The target is an RNA-binding protein from Desulfobulbaceae bacterium A2.

Target sequence (residues unprefixed): MCQIRVVLEEDGKQTTVMEQVTGLEVARDGVRLSTFFEAPLILPAVRISRIDFLAGTVVLTGEHADATTS

Starting antibody Fv (heavy chain H:, light chain L:, each numbered sequentially): VH: EVQLQESGPSLVKPSQTLSLTCSVTGVSITSRFLNWIRKFPGNKFEYMGYIFSKRLKYYNPSLKSRISFTRDTSKNQFYLKLNSVTTEDTATYYCAIGSLPIWGAGTTVTVSS VL: DVVMTQSPVSLPVSLGDQASISCRSSQSLLDSQGNNHLHWFLQKPGQSPKLLIYKASNRASGVPDRFSGSGSGTDFTFKISRVEAEDLGVYFCFQLYELPVTFGGGTKLEIK

Backbone model:
Amino acid sequence: MCQIRVVLEEDGKQTTVMEQVTGLEVARDGVRLSTFFEAPLILPAVRISRIDFLAGTVVLTGEHADATTS
Amino acid sequence: EVQLQESGPSLVKPSQTLSLTCSVTGVSITSRFLNWIRKFPGNKFEYMGYIFSKRLKYYNPSLKSRISFTRDTSKNQFYLKLNSVTTEDTATYYCAIGSLPIWGAGTTVTVSS
Amino acid sequence: DVVMTQSPVSLPVSLGDQASISCRSSQSLLDSQGNNHLHWFLQKPGQSPKLLIYKASNRASGVPDRFSGSGSGTDFTFKISRVEAEDLGVYFCFQLYELPVTFGGGTKLEIK
């Protein structure tokens, strides 16, 4: 049940953002992740790319916004 | 043990750019949220934002286009630039790592003519 | 932005007294899973901030059980059951429900 891992995919590489995620809320400007043991984490400007239910992995990617050009 | 140390100038003149470095030991900055927070006189904290990667960053809208964050994973350091400072930017600046974070000791920056 | 209102500003106590600090938010910090995204930290003079309570009521690792937190939604309380000399400093609440992270104005705990 509590074995979901969330990763960020950039340039073909995956980086683990959070393990043992219990909740993911899609918000207007990103996602909010929750676990049993740590504070929630707010991730702006990302979207869900895919979910692998067998692996228990949610893959996030950045939205193509110009907010971080500098 | 994880330790963070802020470094940079203690005095900056108005209209200049404030540049600070956070040096991290005890943990790699790769795959971690790297935060900047400042504390104004009078115990007022302001969250400045975070960097996680080149493409995943957050900047407080109150700082708009004046602020930018970068990092160097080979040096295990991350950086703050704040452009066009005024006396209202006088504060103690903290770096922090993680989501409920481990804080650095802070560095006091005074903006004065 | 979420406004965090903390009271009192200063809390003089005698050692061994109970201390109680209030924190109120301009909007609910309760998520759909029933978690309150309200946290408490202490900054002692000359030291880095240290987390004490997360998600309203959970003690951080290594925090003595004389520290506690309670509340839900918009109204939260932090308590020290028996104040010790090492507890002196400025206590802050902060919310991590919505960016930007915002902080209460602090409560200075000091000896009478």

All structures and outcomes here are computed rather than measured, so real binding may differ.

## Mutant 1

Q: Does H:L100→H, in CDR-H3, do anything to predicted binding?

A: Yes, it weakens it. Neither the starting antibody nor this mutant has a reliably modelled position on the target, so contacts cannot explain why. The starting design remains the parent sequence.

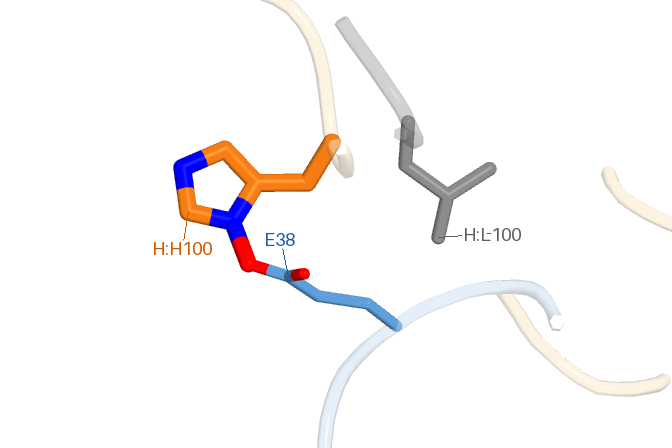
H:L100→H near target E38, with the old binder overlaid on the new pose (old side chain gray, new orange, target blue). In every panel, a dashed line is a polar contact in that particular model; the description keeps to bonds found in a majority of the models.

## Mutant 2

Q: What verdict would you give H:L56→W and H:Y58→F in CDR-H2, with framework L:Y54→F?

A: Unfavourable; predicted binding goes down. These replacements add bulk and remove hydroxyls, but the docking stays uncertain, leaving no contacts to interpret. They are dropped.

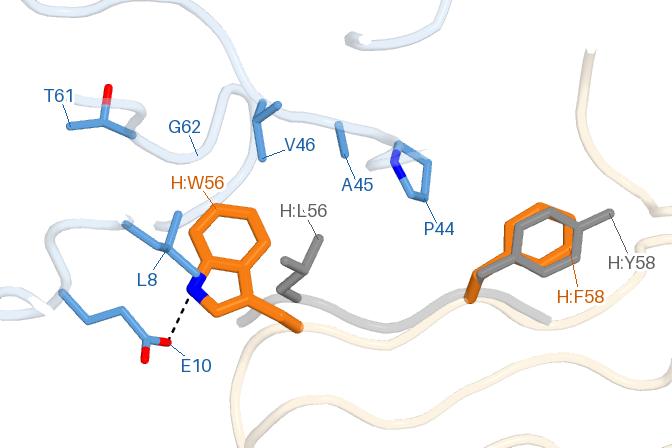
H:L56→W and H:Y58→F with target L8, E10, P44, A45 and V46.

## Mutant 3

Q: Is H:S31→E in CDR-H1, with L:H37→N in CDR-L1, a predicted improvement over the parent sequence?

A: Yes, an improvement, and a credible pose emerges. H:E31 lies against the target's strand residues T15 and T16 and hydrogen-bonds to the T16 backbone, while L:N37 meets P40 in a loop. Glutamate's longer reach may help anchor the antibody, though either replacement could be responsible. Both enter the parent sequence.

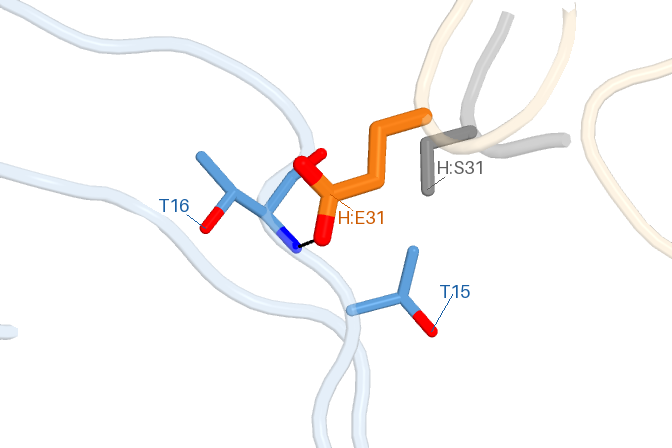
H:S31→E with target T15 and T16.

## Mutant 4

Q: Do H:L56→Y and the CDR-L1 replacements L:S32→G and L:Q33→N make the modelled association less stable?

A: No, it becomes more stable, and all three are kept. H:L56 touched L8 and L43; tyrosine touches L8 and V46 and can also hydrogen-bond to the P44 backbone. L:S32 only grazed E25, whereas glycine bonds to it through the main chain. L:N33 rests against G23, giving up glutamine's hydrogen bond to T22.

The pose also shifts. H:R55 gains a salt bridge with D11, H:S99 replaces H:L100 against A39, and L:K55 loses backbone bonds to F36 and E38. No single replacement can take the credit.

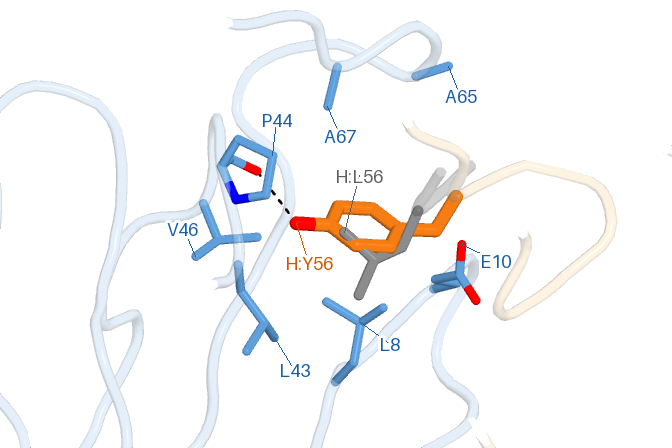
H:L56→Y with target L8, L43, P44 and V46.

## Mutant 5

Q: Is L:G32→I a weaker or stronger partner for the target?

A: Much weaker, the prediction suggests. Glycine's main-chain hydrogen bond to E25 gives way to simple contact with isoleucine, and H:S99 loses its hold on A39. A bulky, branched side chain probably hinders this loop's close approach to E25. Glycine stays.

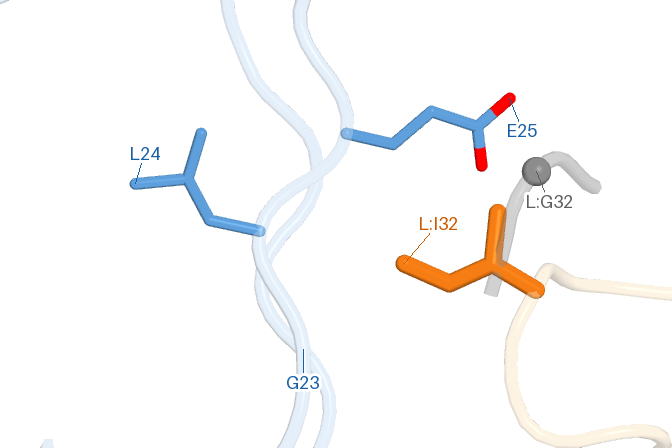
L:G32→I with target G23, L24 and E25.

## Mutant 6

Q: Do H:F52→M in CDR-H2, H:S99→Y in CDR-H3 and L:Y54→K do anything to predicted binding?

A: Yes, they weaken it. Phenylalanine covered L8, T15 and V17, but methionine reaches only V17. H:Y99 trades serine's bond to the A39 backbone for contact with M18, E38 and L41. L:K54 bonds to the backbone of F37 instead of F36, without tyrosine's ring against F37 and E38. Lost aromatic surface may outweigh the gains. None is kept.

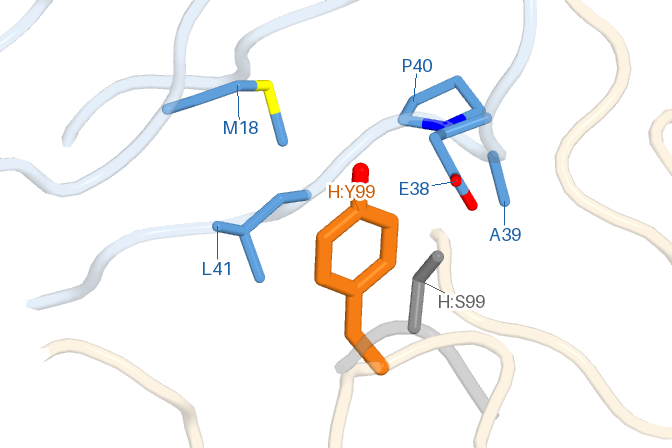
H:S99→Y with target M18, E38, A39 and L41.

## Mutant 7

Q: What verdict would you give H:F52→W with the CDR-L3 replacements L:L96→I and L:E98→L?

A: Strongly unfavourable; predicted binding falls sharply, and the antibody no longer docks convincingly. Tryptophan may be too large for the site between L8, T15 and V17. The light-chain residues only brushed the target, but they could matter for loop shape. The parent sequence stands.

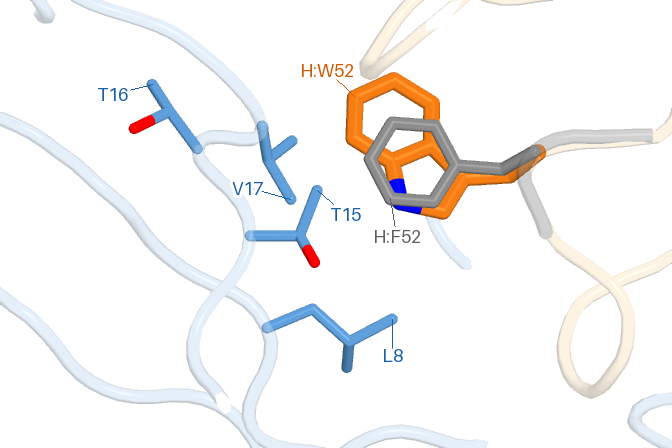
H:F52→W, overlaid on the earlier design's pose, with target L8, T15, T16 and V17.

## Mutant 8

Q: Is H:S53→T, in CDR-H2, a predicted improvement over the parent sequence?

A: Yes, an improvement. Threonine preserves serine's hydrogen bond to E10 and now also fits against E10 and T15, while H:Y56 picks up L43. The extra methyl group seems to fill space without sacrificing the hydroxyl. H:T53 is carried forward.

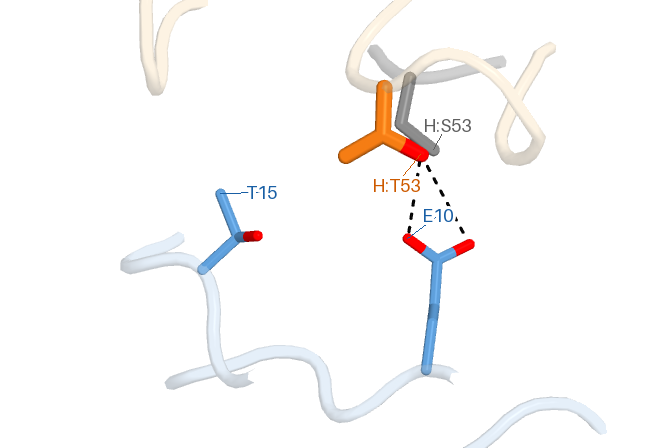
H:S53→T with target E10 and T15.

## Mutant 9

Q: Do H:E31→S, H:Y56→L and L:N33→L make the modelled association less stable?

A: Yes, far less stable. Both heavy-chain replacements restore starting residues. Serine only skims the target and loses glutamate's bond to the T16 backbone; leucine keeps L8 and V46 but loses L43 and the bond to P44. L:L33 extends its contact from G23 to L24 and E25, which apparently cannot compensate. All are discarded.

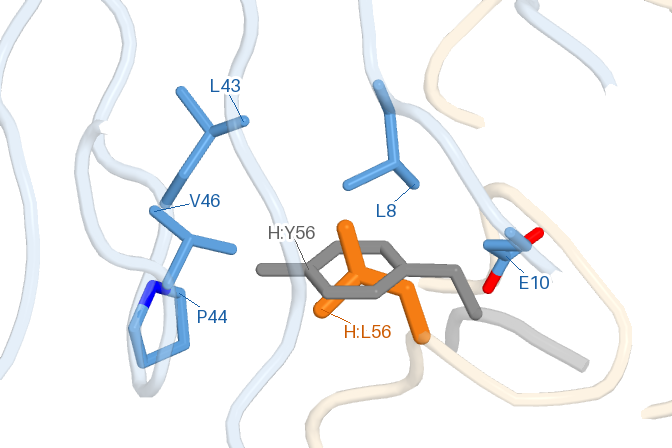
H:Y56→L with target L8, L43, P44 and V46.

## Mutant 10

Q: Is L:N37→I a weaker or stronger partner for the target?

A: Much weaker in the model. Both residues touch P40, and L:N33's departure from G23 hardly explains so large a drop. Asparagine's compact, polar side chain may support the shape of CDR-L1. It is retained.

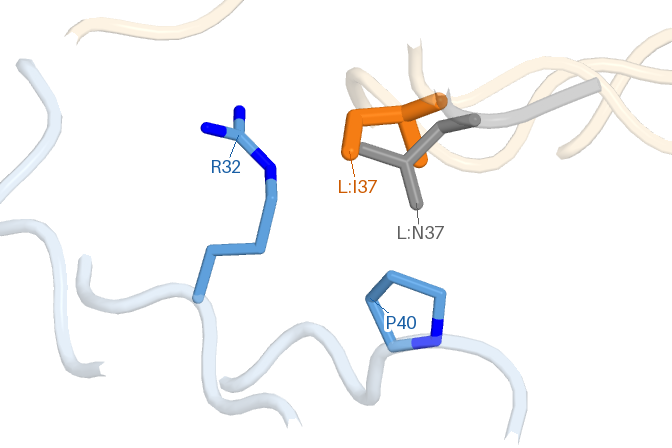
L:N37→I with target R32 and P40.

## Mutant 11

Q: Do H:S99→P, L:Y54→F and the CDR-L3 replacement L:Y97→I do anything to predicted binding?

A: Yes, they weaken it. Proline touches M18 but has no hydrogen-bond donor to replace serine's link to A39. L:F54 still lies against F37 and E38 but, lacking a hydroxyl, loses the bond to the F36 backbone. L:I97 keeps the main-chain bond to R32 without tyrosine's side-chain contact. Any of these losses could matter, and the parent sequence is unchanged.

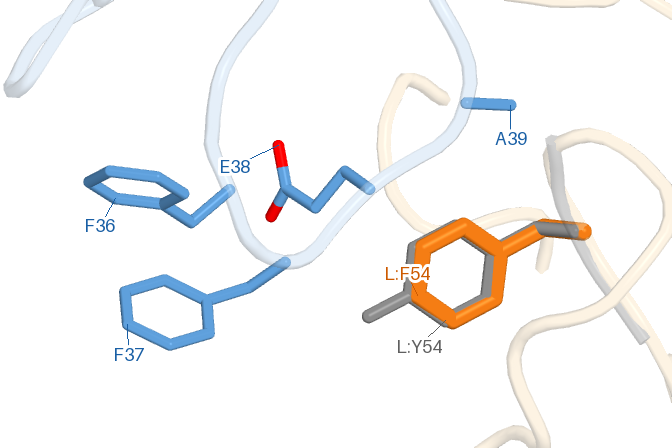
L:Y54→F with target F36, F37, E38 and A39.

## Mutant 12

Q: What verdict would you give H:Y56→R with H:Y58→F?

A: Unfavourable; predicted binding goes down. Arginine keeps L8, forms a salt bridge with E10 and bonds to the P44 and A45 backbone, but gives up L43 and V46. H:T53 loses E10, perhaps through competition with arginine, and H:Y50 loses its bond to I42. H:F58 lacks even tyrosine's faint touch on P44. A new salt bridge need not repay what it displaces. Both tyrosines stay.

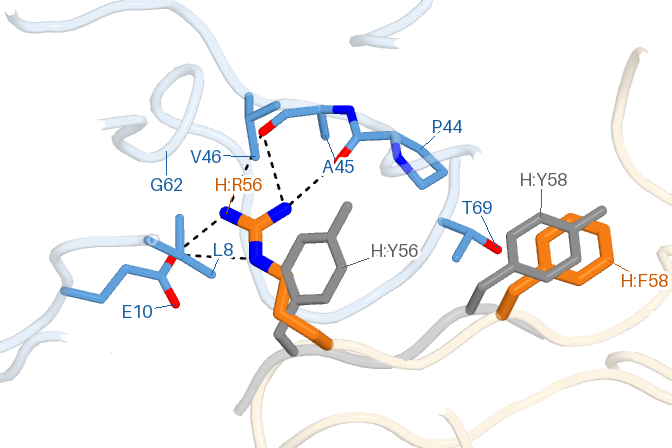
H:Y56→R and H:Y58→F with target L8, E10, P44, A45 and V46.

## Mutant 13

Q: Is H:T53→G with L:Y97→R a predicted improvement over the parent sequence?

A: No, it's a large step backward, with no dependable pose left. Glycine removes the side chain that engaged E10 and T15. Arginine puts a positive charge where tyrosine lay against the target's R32, which may cause repulsion. Their effects cannot be separated, and neither is adopted.

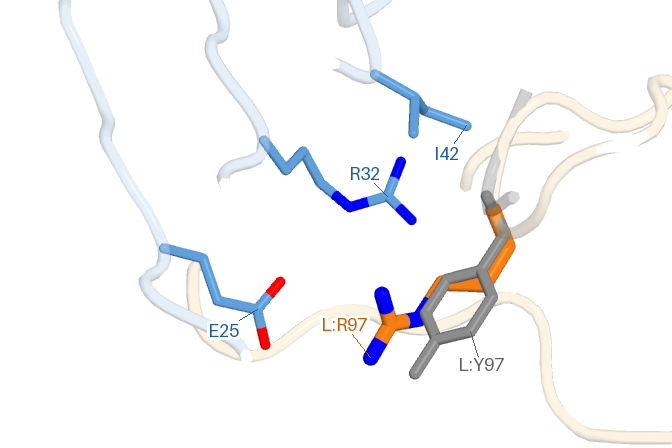
L:Y97→R with target E25, R32 and I42.

## Mutant 14

Q: Does H:Y50→W, in CDR-H2, make the modelled association less stable?

A: No, it becomes more stable. Tyrosine hydrogen-bonded to the I42 backbone; tryptophan instead sits against P44, and broad aromatic rings often pair well with proline. H:S99 gains a bond to the P40 backbone, L:N35 reaches P40, and L:Y54 switches its backbone bond from F36 to F37. The better overall fit seems to outweigh the lost bond and H:Y56's loss of L43. H:W50 joins the parent sequence.

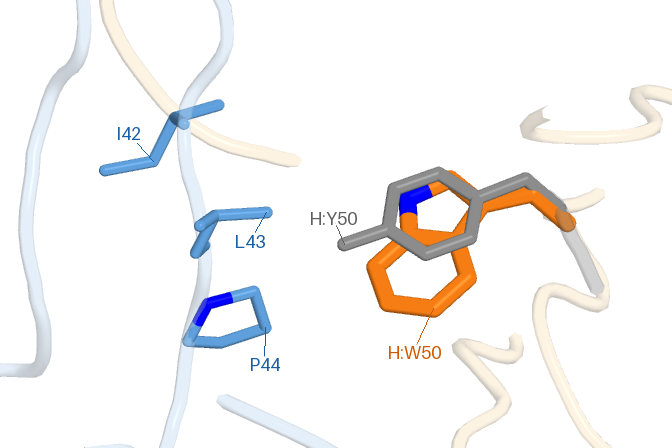
H:Y50→W with target I42, L43 and P44.

## Mutant 15

Q: Is H:E31→N with H:W50→Y a weaker or stronger partner for the target?

A: Much weaker, as predicted by the model. The shorter asparagine touches T15 but misses T16 and its backbone. Tyrosine recovers the I42 bond but leaves P44, and H:S99 and L:N35 lose P40. The drop exceeds tryptophan's earlier gain, suggesting that glutamate's reach matters too. Neither replacement is kept.

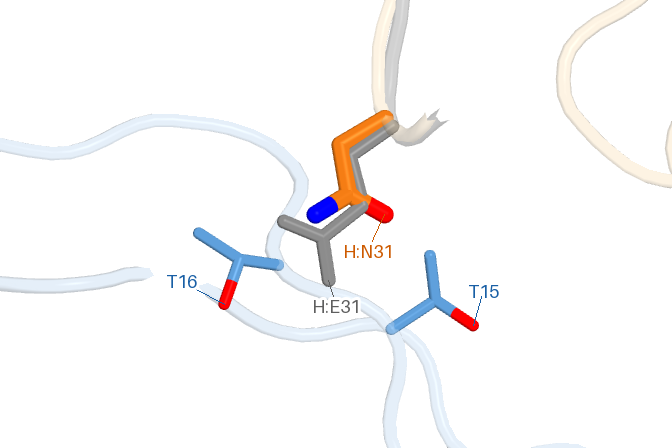
H:E31→N with target T15 and T16.

## Mutant 16

Q: Do the CDR-H1 replacement H:F33→Y, H:F52→M and H:S99→A do anything to predicted binding?

A: Yes, they weaken it greatly. H:Y33 keeps L41 and L43 but loses V17, possibly because a hydroxyl suits this nonpolar patch poorly. Methionine again holds V17 but abandons L8 and T15. Alanine still touches A39 but loses serine's bonds to the A39 and P40 backbone. The losses may add up, and all three replacements are dropped.

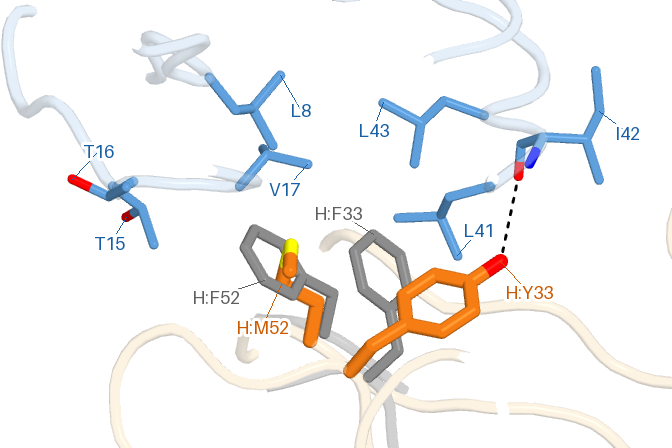
H:F33→Y and H:F52→M with target L8, T15, V17, L41 and L43.

## What the predictions favour

The best design is mutant 14, which carries H:S31→E, H:Y50→W, H:S53→T, H:L56→Y, L:S32→G, L:Q33→N and L:H37→N. It is predicted to bind far better than the start, with a confidently modelled interface.

Final sequence: VH: EVQLQESGPSLVKPSQTLSLTCSVTGVSITERFLNWIRKFPGNKFEYMGWIFTKRYKYYNPSLKSRISFTRDTSKNQFYLKLNSVTTEDTATYYCAIGSLPIWGAGTTVTVSS VL: DVVMTQSPVSLPVSLGDQASISCRSSQSLLDGNGNNNLHWFLQKPGQSPKLLIYKASNRASGVPDRFSGSGSGTDFTFKISRVEAEDLGVYFCFQLYELPVTFGGGTKLEIK

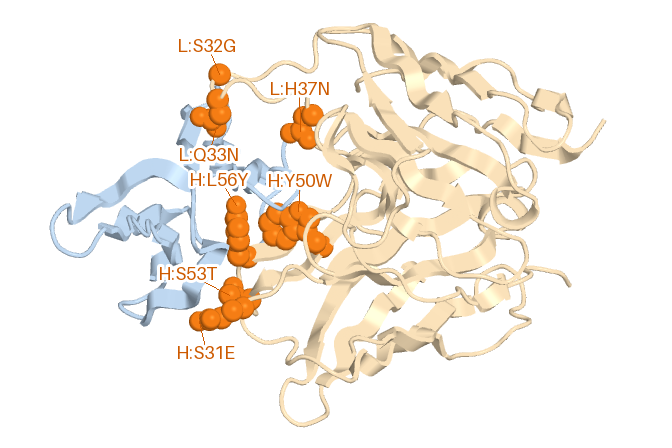
The final complex, with the target pale blue, the binder pale orange and side chains that differ from the start as orange spheres.

The predictions favour aromatic residues over the target's nonpolar strands: H:F33 on V17, L41 and L43, H:F52 on L8, T15 and V17, H:W50 on P44, and H:Y56 on L8 and V46. Around them, they favour polar groups with the right reach: H:E31 to the T16 backbone, H:T53 to E10, H:R55 to D11, and H:S99 and L:Y54 to the backbone of the F37–P40 loop. The light chain fares best with glycine at L:32 beside E25, asparagine at L:37 beside P40, and tyrosine at L:97 against R32.

The clearest things to avoid are isoleucines at L:32 and L:37, each very costly alone in the model. Combined replacements also caution, less decisively, against shortening H:E31, replacing H:F52, removing hydroxyls that bond to the target, and placing arginine at H:56 or opposite the target's R32.